# Design review: a nanobody against translation initiation factor SUI1

The nanobody covered a mixed polar and nonpolar surface on translation initiation factor SUI1 from Nitratifractor. A proline-bearing loop and short helix lay beside a second helix carrying charged and hydrophobic side chains, with an arginine from a third helix completing the site. All structures here were modelled, and computation rather than experiment decided whether a mutation strengthened, weakened or maintained binding.

Target sequence: MFEIGAKIDAGWSSDNKQKKKSKSSEDALPPEKHTLKIRLEKRRGKWVTLCSPFRLPREEKSRLLSSLKKELGCGGTFKEETLELQGKRSEELRQALKQRGFSKTN

Starting nanobody: QVQLVESGGGLVQAGGSLRLSCAASGFTISNSYAAWYRQAPGKEREWVAAIHASGGSTKYADSVKGRFTISRDNAKNTVYLQMNSLKPEDTAVYYCYVFSETVYWGQGTQVTVSA

This is the structural model for those sequences.
Amino acid sequence: MFEIGAKIDAGWSSDNKQKKKSKSSEDALPPEKHTLKIRLEKRRGKWVTLCSPFRLPREEKSRLLSSLKKELGCGGTFKEETLELQGKRSEELRQALKQRGFSKTN
Amino acid sequence: QVQLVESGGGLVQAGGSLRLSCAASGFTISNSYAAWYRQAPGKEREWVAAIHASGGSTKYADSVKGRFTISRDNAKNTVYLQMNSLKPEDTAVYYCYVFSETVYWGQGTQVTVSA
Repeated sequence: MFEIGAKIDAGWSSDNKQKKKSKSSEDALPPEKHTLKIRLEKRRGKWVTLCSPFRLPREEKSRLLSSLKKELGCGGTFKEETLELQGKRSEELRQALKQRGFSKTN
Repeated sequence: QVQLVESGGGLVQAGGSLRLSCAASGFTISNSYAAWYRQAPGKEREWVAAIHASGGSTKYADSVKGRFTISRDNAKNTVYLQMNSLKPEDTAVYYCYVFSETVYWGQGTQVTVSA
């Protein structure tokens, strides 16, 4: 569980609406055109695996997340362009993304 | 039984056209990412065209832009690739790819473009 995901983003009250609305379908990329960075963070003593930036419509993000959580047996969420998975799963995630066509990762 | 079945391949003269079809059974392709890949003899498989979920935006490899059009018919549960102005270098096995609840690949259909 991620402590940050439920916060009110006070800095968003002004201009962020236009950015969020314009991103989903017009800027979408095929998996092979993504260049993804996977990194680990330790949050309150627990590891989180992070991967960004995804350029996918909301529905494709939702399907990707659901598929990865099922395959890897973990919780997770998407926060805008960033996938977050519970645990220390860099190599597992890299391989699962490769199987889905995301071949360019660090 | 879950399947993707490609059809529409064959032999065509340069400058001609073909339409490939990829029919899904056992799952629904509506609002799924779909794509076409191809593999020419002696080369790696390459991405050719994609149609995204929601809004249906399309993307194309530079080598096919302006000549190929990907589309989806949700009522027929089918993805299409319209290939116009075909060139001998378009000769390849073409594969359908759909990402629904998981990744699905078709078996491939041969396209041969003669001079």

Numbering runs sequentially along each chain and follows no antibody scheme.

Initially, binder Y33, H52 and A53 gathered around target E60, with the first two also resting on the target's A28–P31 stretch. Binder framework residues Y37 and W47 met target E32 and P30, respectively. In CDR3, binder F99 lay against target L64, S67 and R100. Each trial modified the baseline, meaning the best design up to that point, and was compared with it.

## 1. H52W+V103T

Binder H52 in CDR2 rested against target A28, L29 and E60 and hydrogen-bonded to E60, while binder V103 in CDR3 leaned on target R100. The pair ranked far worse and was dropped. No reliable binding arrangement emerged. Tryptophan may have been too large to reproduce histidine's fit and hydrogen bond, although its effect could not be separated from that of V103T.

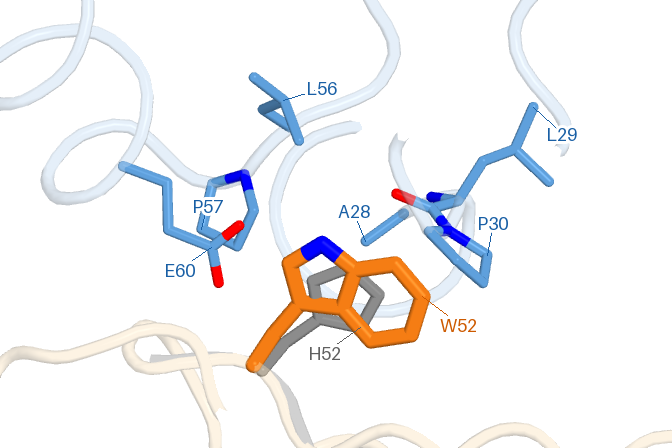
H52W overlaid on the earlier pose near target A28, L29 and E60, with the old side chain gray, the new one orange and target residues blue. These views use one predicted model apiece and draw its polar contacts as dashes; the text goes by what most predictions agree on, which may be fewer bonds.

## 2. S57T+F99Y

Binder S57 in CDR2 only grazed target S25 and A28, whereas binder F99 sat against target L64, S67 and R100. Predicted binding was far weaker, so the baseline stood. The variant could not be placed with confidence. One possible cause was the cost of burying tyrosine's hydroxyl beside a leucine, but this trial did not isolate it.

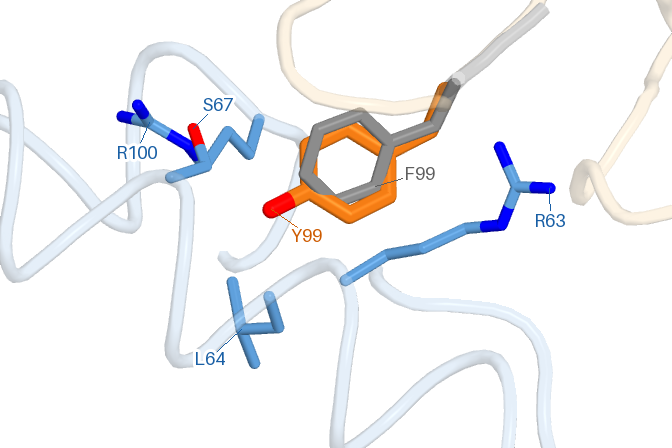
F99Y overlaid on the earlier pose, with target R63, L64, S67 and R100.

## 3. Y33H+A50T

The ring of binder Y33 in CDR1 lay across target P30, P31 and E60, and binder A50 in CDR2 just reached P30. This variant ranked far worse and was set aside. Its position on the target was uncertain. Prolines stack well against aromatic faces, so the smaller, more polar histidine may have covered them poorly. Threonine could also have crowded the same spot.

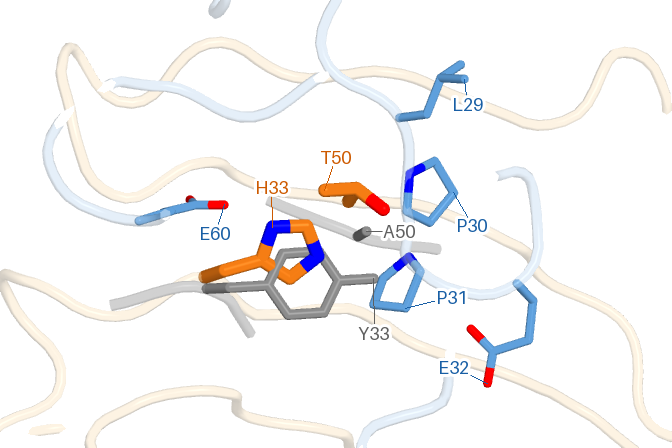
Y33H+A50T beside target P30, P31 and E60.

## 4. Y33V+S100V

Valines replaced binder Y33, which covered the target's proline pair, and binder S100 in CDR3, which hydrogen-bonded to target R63. The result was far weaker predicted binding, and neither mutation was kept. There was no dependable pose to inspect. Valine has neither a broad ring nor a hydroxyl, so losses at both sites were plausible.

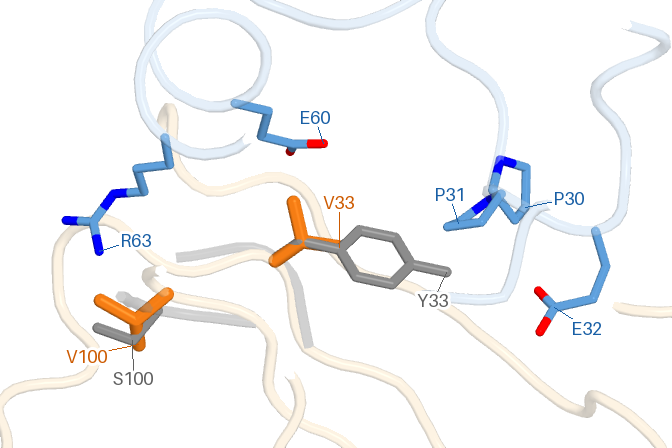
Y33V+S100V superimposed on the earlier pose near target P30, P31, E60 and R63.

## 5. Y33K+A50V

Binder Y33 contacted target E60 as well as the prolines, while binder A50 sat at the edge of target P30. The baseline stayed, because this pair ranked far worse. The model found no convincing placement. Lysine could in principle pair with the glutamate, but any such attraction apparently failed to offset the missing ring, the bulkier valine, or both.

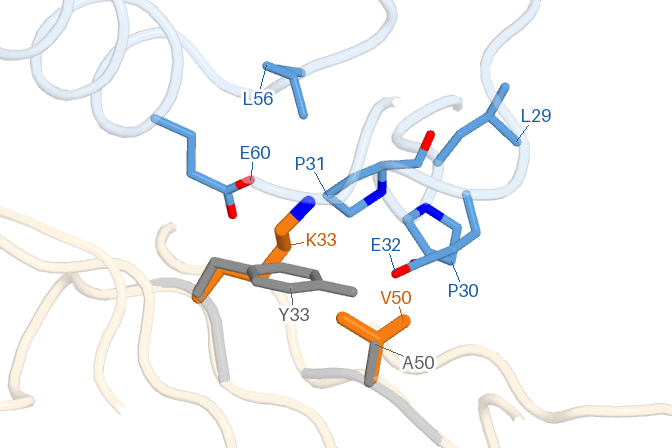
Y33K+A50V laid over the earlier pose, with target P30, P31 and E60.

## 6. F99G

This mutation removed the side chain of binder F99, which had touched target L64, S67 and R100. Predicted binding became far weaker, and glycine was rejected. The complex no longer had a well-defined pose. As the only mutation, F99G carried the responsibility, probably because it uncovered the target's leucine and made CDR3 more flexible.

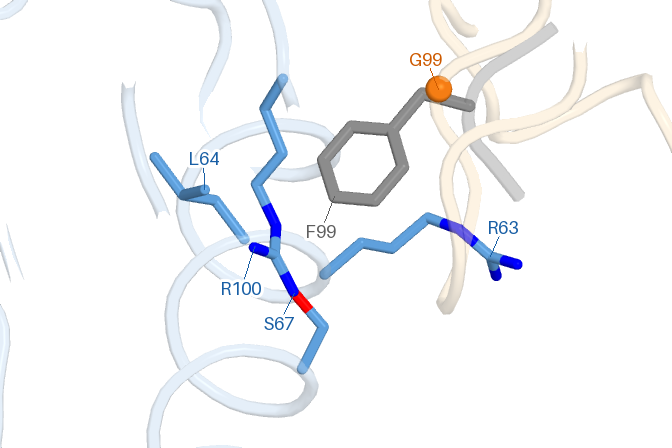
F99G facing target R63, L64, S67 and R100.

## 7. S32N+S57T

Binder S32 in CDR1 hydrogen-bonded to target R63, and binder S57 lightly touched target S25 and A28. The pair ranked better and became the baseline.

The new side chains made little contact: N32 brushed target R63, and T57 brushed target S25. Elsewhere, binder K59 gained a hydrogen bond to the backbone of target A28, and binder F99 settled against target R63, so the benefit may have been indirect. Because S57T was tolerated here, F99Y became the likelier cause of the loss in trial 2.

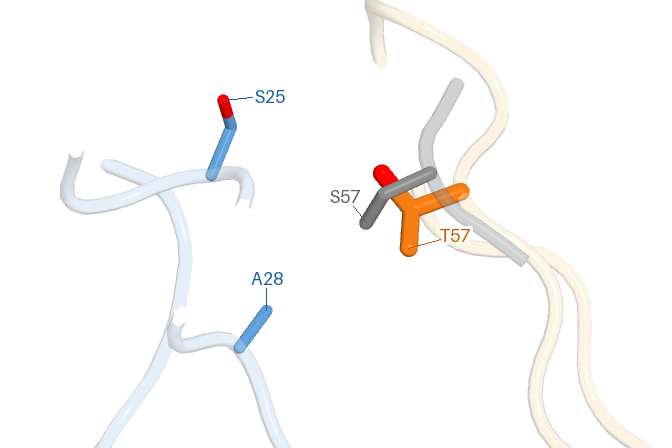
S57T next to target S25 and A28.

## 8. S100Y

In the new baseline, binder S100 made only glancing contact with target R63. Tyrosine gave weaker predicted binding and was not retained. Despite its size, it also merely skimmed R63, while binder H52 lost its packing against target L29. The ring may have nudged the binder out of position without contributing a useful contact.

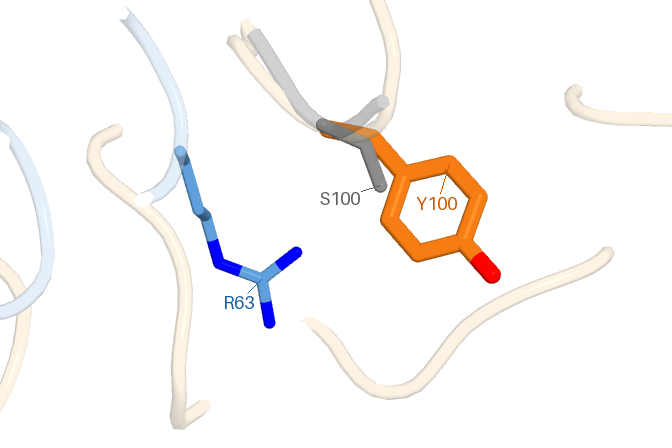
S100Y alongside target R63.

## 9. F99L+E101D

Binder F99 now touched target R63, L64, S67 and R100, and binder E101, also in CDR3, made a backbone hydrogen bond with target S67. Predicted binding was stronger, and both mutations were carried forward.

L99 kept only the contact with target L64, while D101 formed a salt bridge with target K70. Binder N32 and T57 gained hydrogen bonds to target R63 and S25, respectively, although binder N31 lost its backbone hydrogen bond with R63. Leucine apparently preserved the hydrophobic contact that mattered, and the shorter aspartate may have placed its charge better. Neither could be credited alone.

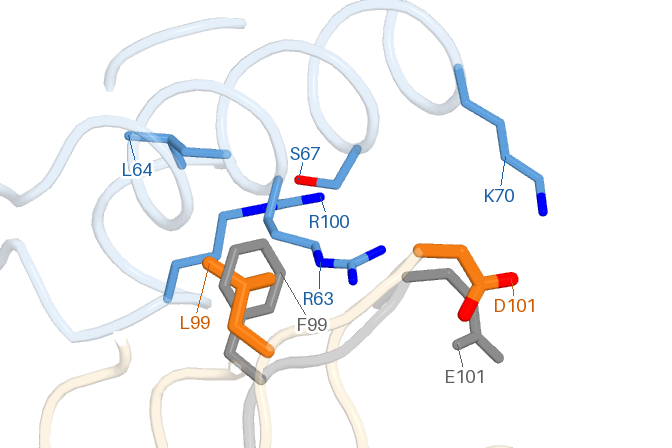
F99L+E101D with target R63, L64, S67, K70 and R100.

## 10. N31D

Binder N31 in CDR1 lay at the fringe of target E59 and R63. With aspartate, the design ranked about the same, and the baseline was left alone. D31 touched target R63 only faintly and formed no salt bridge, which suggested that a nearby opposite charge was not sufficient in itself.

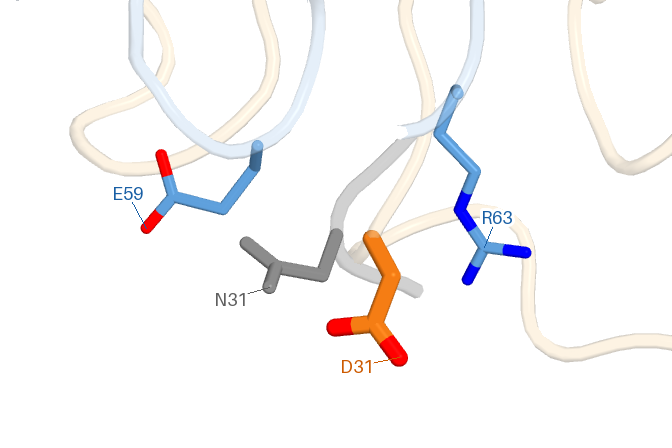
N31D near target E59 and R63.

## 11. N31K+T57F

Binder N31 had marginal contact with target E59 and R63, while binder T57 rested on target S25 and hydrogen-bonded to its side chain and backbone. Far weaker predicted binding ruled this pair out. K31 made a backbone hydrogen bond with target R63, and F57 still lay against S25 but without the hydrogen bonds. A bulky ring at a polar edge, or a positive charge near the arginine, could have been responsible.

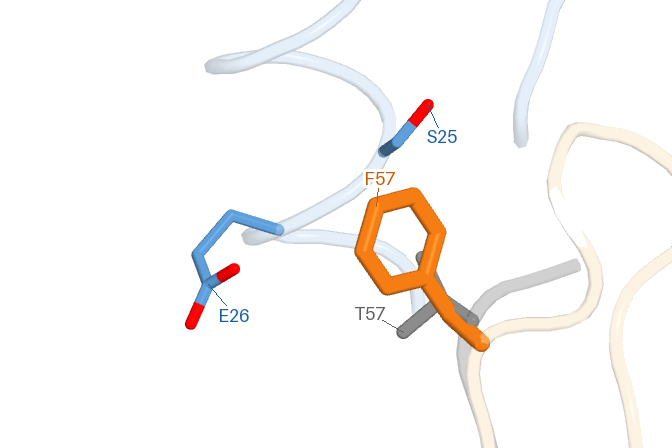
T57F beside target S25 and E26.

## 12. T102K

Binder T102 in CDR3 scarcely reached target S67. Lysine ranked better and joined the baseline. Its contact with S67 was equally slight, and binder T57 lost its hydrogen bond to the side chain of target S25. The contacts did not explain the improvement.

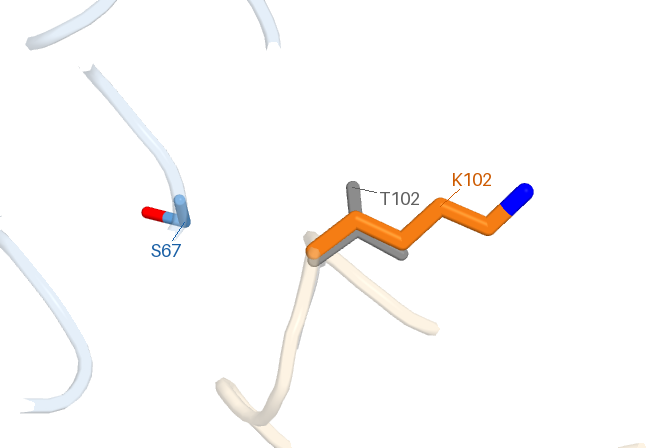
T102K near target S67.

## 13. S100Q+D101R

Binder S100 brushed target R63 and S67, and binder D101 held the salt bridge to target K70. The variant ranked far worse and was discarded. It adopted a different pose, in which Q100 had no consistent partner and R101 grazed target S25. Reversing the charge probably turned attraction to K70 into repulsion, though glutamine may have contributed.

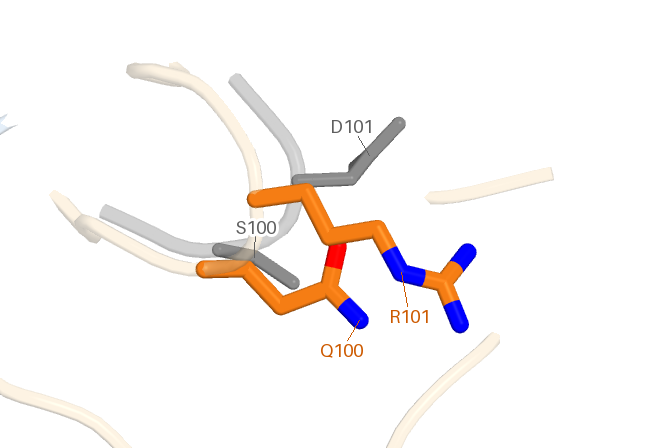
S100Q+D101R, with the old binder superimposed on the new pose and no target residue close enough to draw.

## 14. T57G+S100T

Binder T57 still hydrogen-bonded to the backbone of target S25, and binder S100 sat loosely by target R63 and S67. Together the mutations gave stronger predicted binding and formed the new baseline.

G57 had no lasting target contact, and T100 touched the same residues as lightly as serine had. Binder D101 now packed against target K70 in addition to their salt bridge, while binder Y97 lost its hydrogen bond to the backbone of target R100. Closer seating at K70 may have outweighed the lost bonds, but which mutation produced it was unresolved.

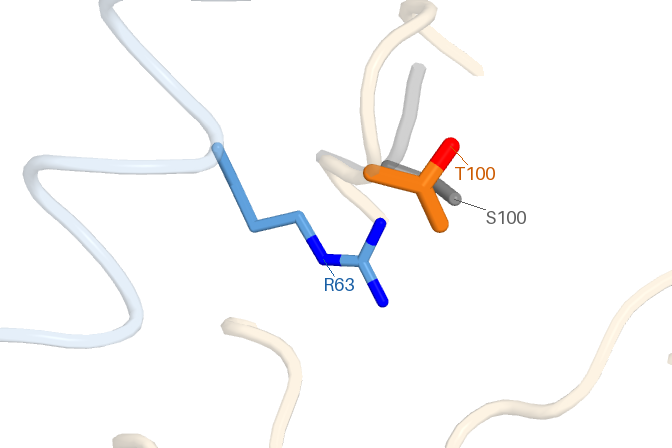
S100T beside target R63.

## 15. Y33N+Y97K

Binder Y33 lay against target P31 and E60, whereas binder Y97 in CDR3 only skirted target Q99 and R100. Predicted binding was far weaker, so both tyrosines stayed. No trustworthy pose was obtained. Loss of the ring at binder position 33 fitted the earlier pattern, although placing lysine near the target's arginine could also have hurt.

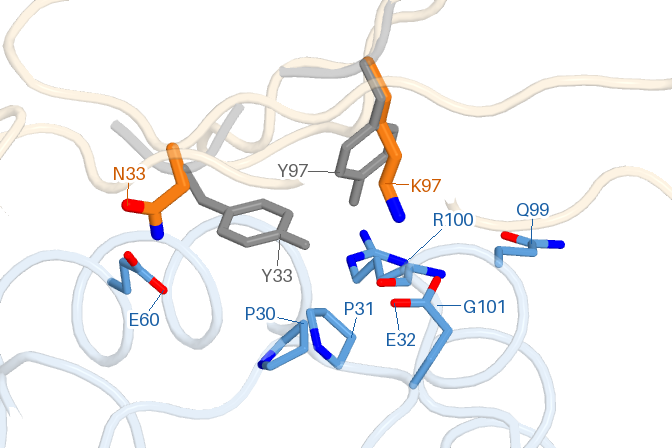
Y33N+Y97K overlaid on the earlier pose near target P31, E60, Q99 and R100.

## 16. G55R+V103T

Binder G55 in CDR2 bordered target S25 and E26, and binder V103 rested on target R100. The ranking was essentially unchanged, and the pair was not adopted. R55 remained peripheral, with no salt bridge to E26, while T103 preserved the contact with R100, probably because threonine resembles valine in shape. This tolerance pointed toward H52W as the main problem in trial 1.

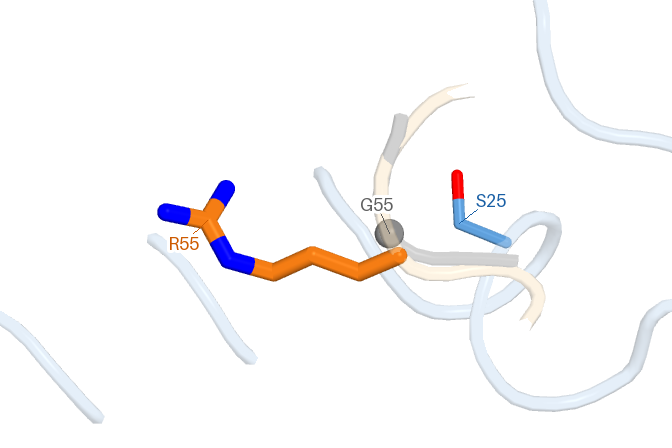
G55R next to target S25.

## 17. Y33W+G55F

Larger side chains replaced binder Y33, which contacted target P31 and E60, and binder G55, which just reached target S25 and E26. This combination ranked far worse, leaving the baseline in place. Its binding geometry could not be established. Tryptophan may have been too big for the space by the proline, though the added phenylalanine could also have interfered.

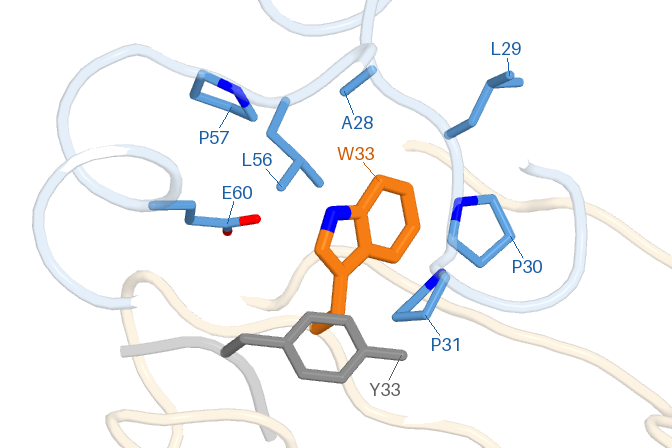
Y33W laid over the earlier pose near target P30, P31 and E60.

## The final design

The best design came from trial 14 and carried S32N+S57G+F99L+S100T+E101D+T102K relative to the start. It ranked far better than the starting nanobody, and its interface was predicted with confidence.

Final nanobody: QVQLVESGGGLVQAGGSLRLSCAASGFTISNNYAAWYRQAPGKEREWVAAIHASGGGTKYADSVKGRFTISRDNAKNTVYLQMNSLKPEDTAVYYCYVLTDKVYWGQGTQVTVSA

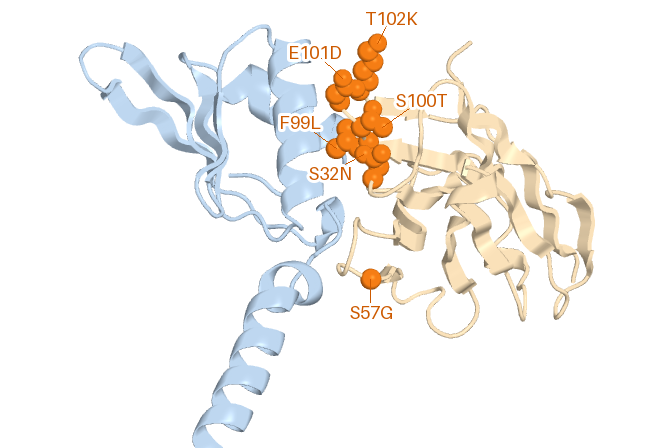
The final complex, with the target pale blue, the binder pale orange and side chains that differ from the start shown as orange spheres.

## What this target wants from a binder

The predictions favored keeping binder Y33, H52 and A53 around target E60 and the A28–P31 stretch, combining ring packing with hydrogen bonds to the glutamate. Every variant that replaced Y33 or H52 ranked far worse, although each carried a second mutation. Binder Y37, W47 and K59 added contacts across target A28, P30 and E32 but, like A53, were never varied.

Along the neighboring helix, the favored binder had a hydrophobic side chain at position 99 against target L64, an aspartate at 101 paired with target K70, and a small polar residue at 32 hydrogen-bonded to target R63. Valine or threonine at binder position 103 could cover target R100. Small residues suited binder positions 57 and 100, and lysine was preferred to threonine at 102 for no evident structural reason.

The predictions argued most directly against glycine at binder position 99 and tyrosine at 100. Paired mutations also cautioned against tyrosine at 99, a positive charge at 101, and bulkier aromatic side chains at 33, 52 or 57.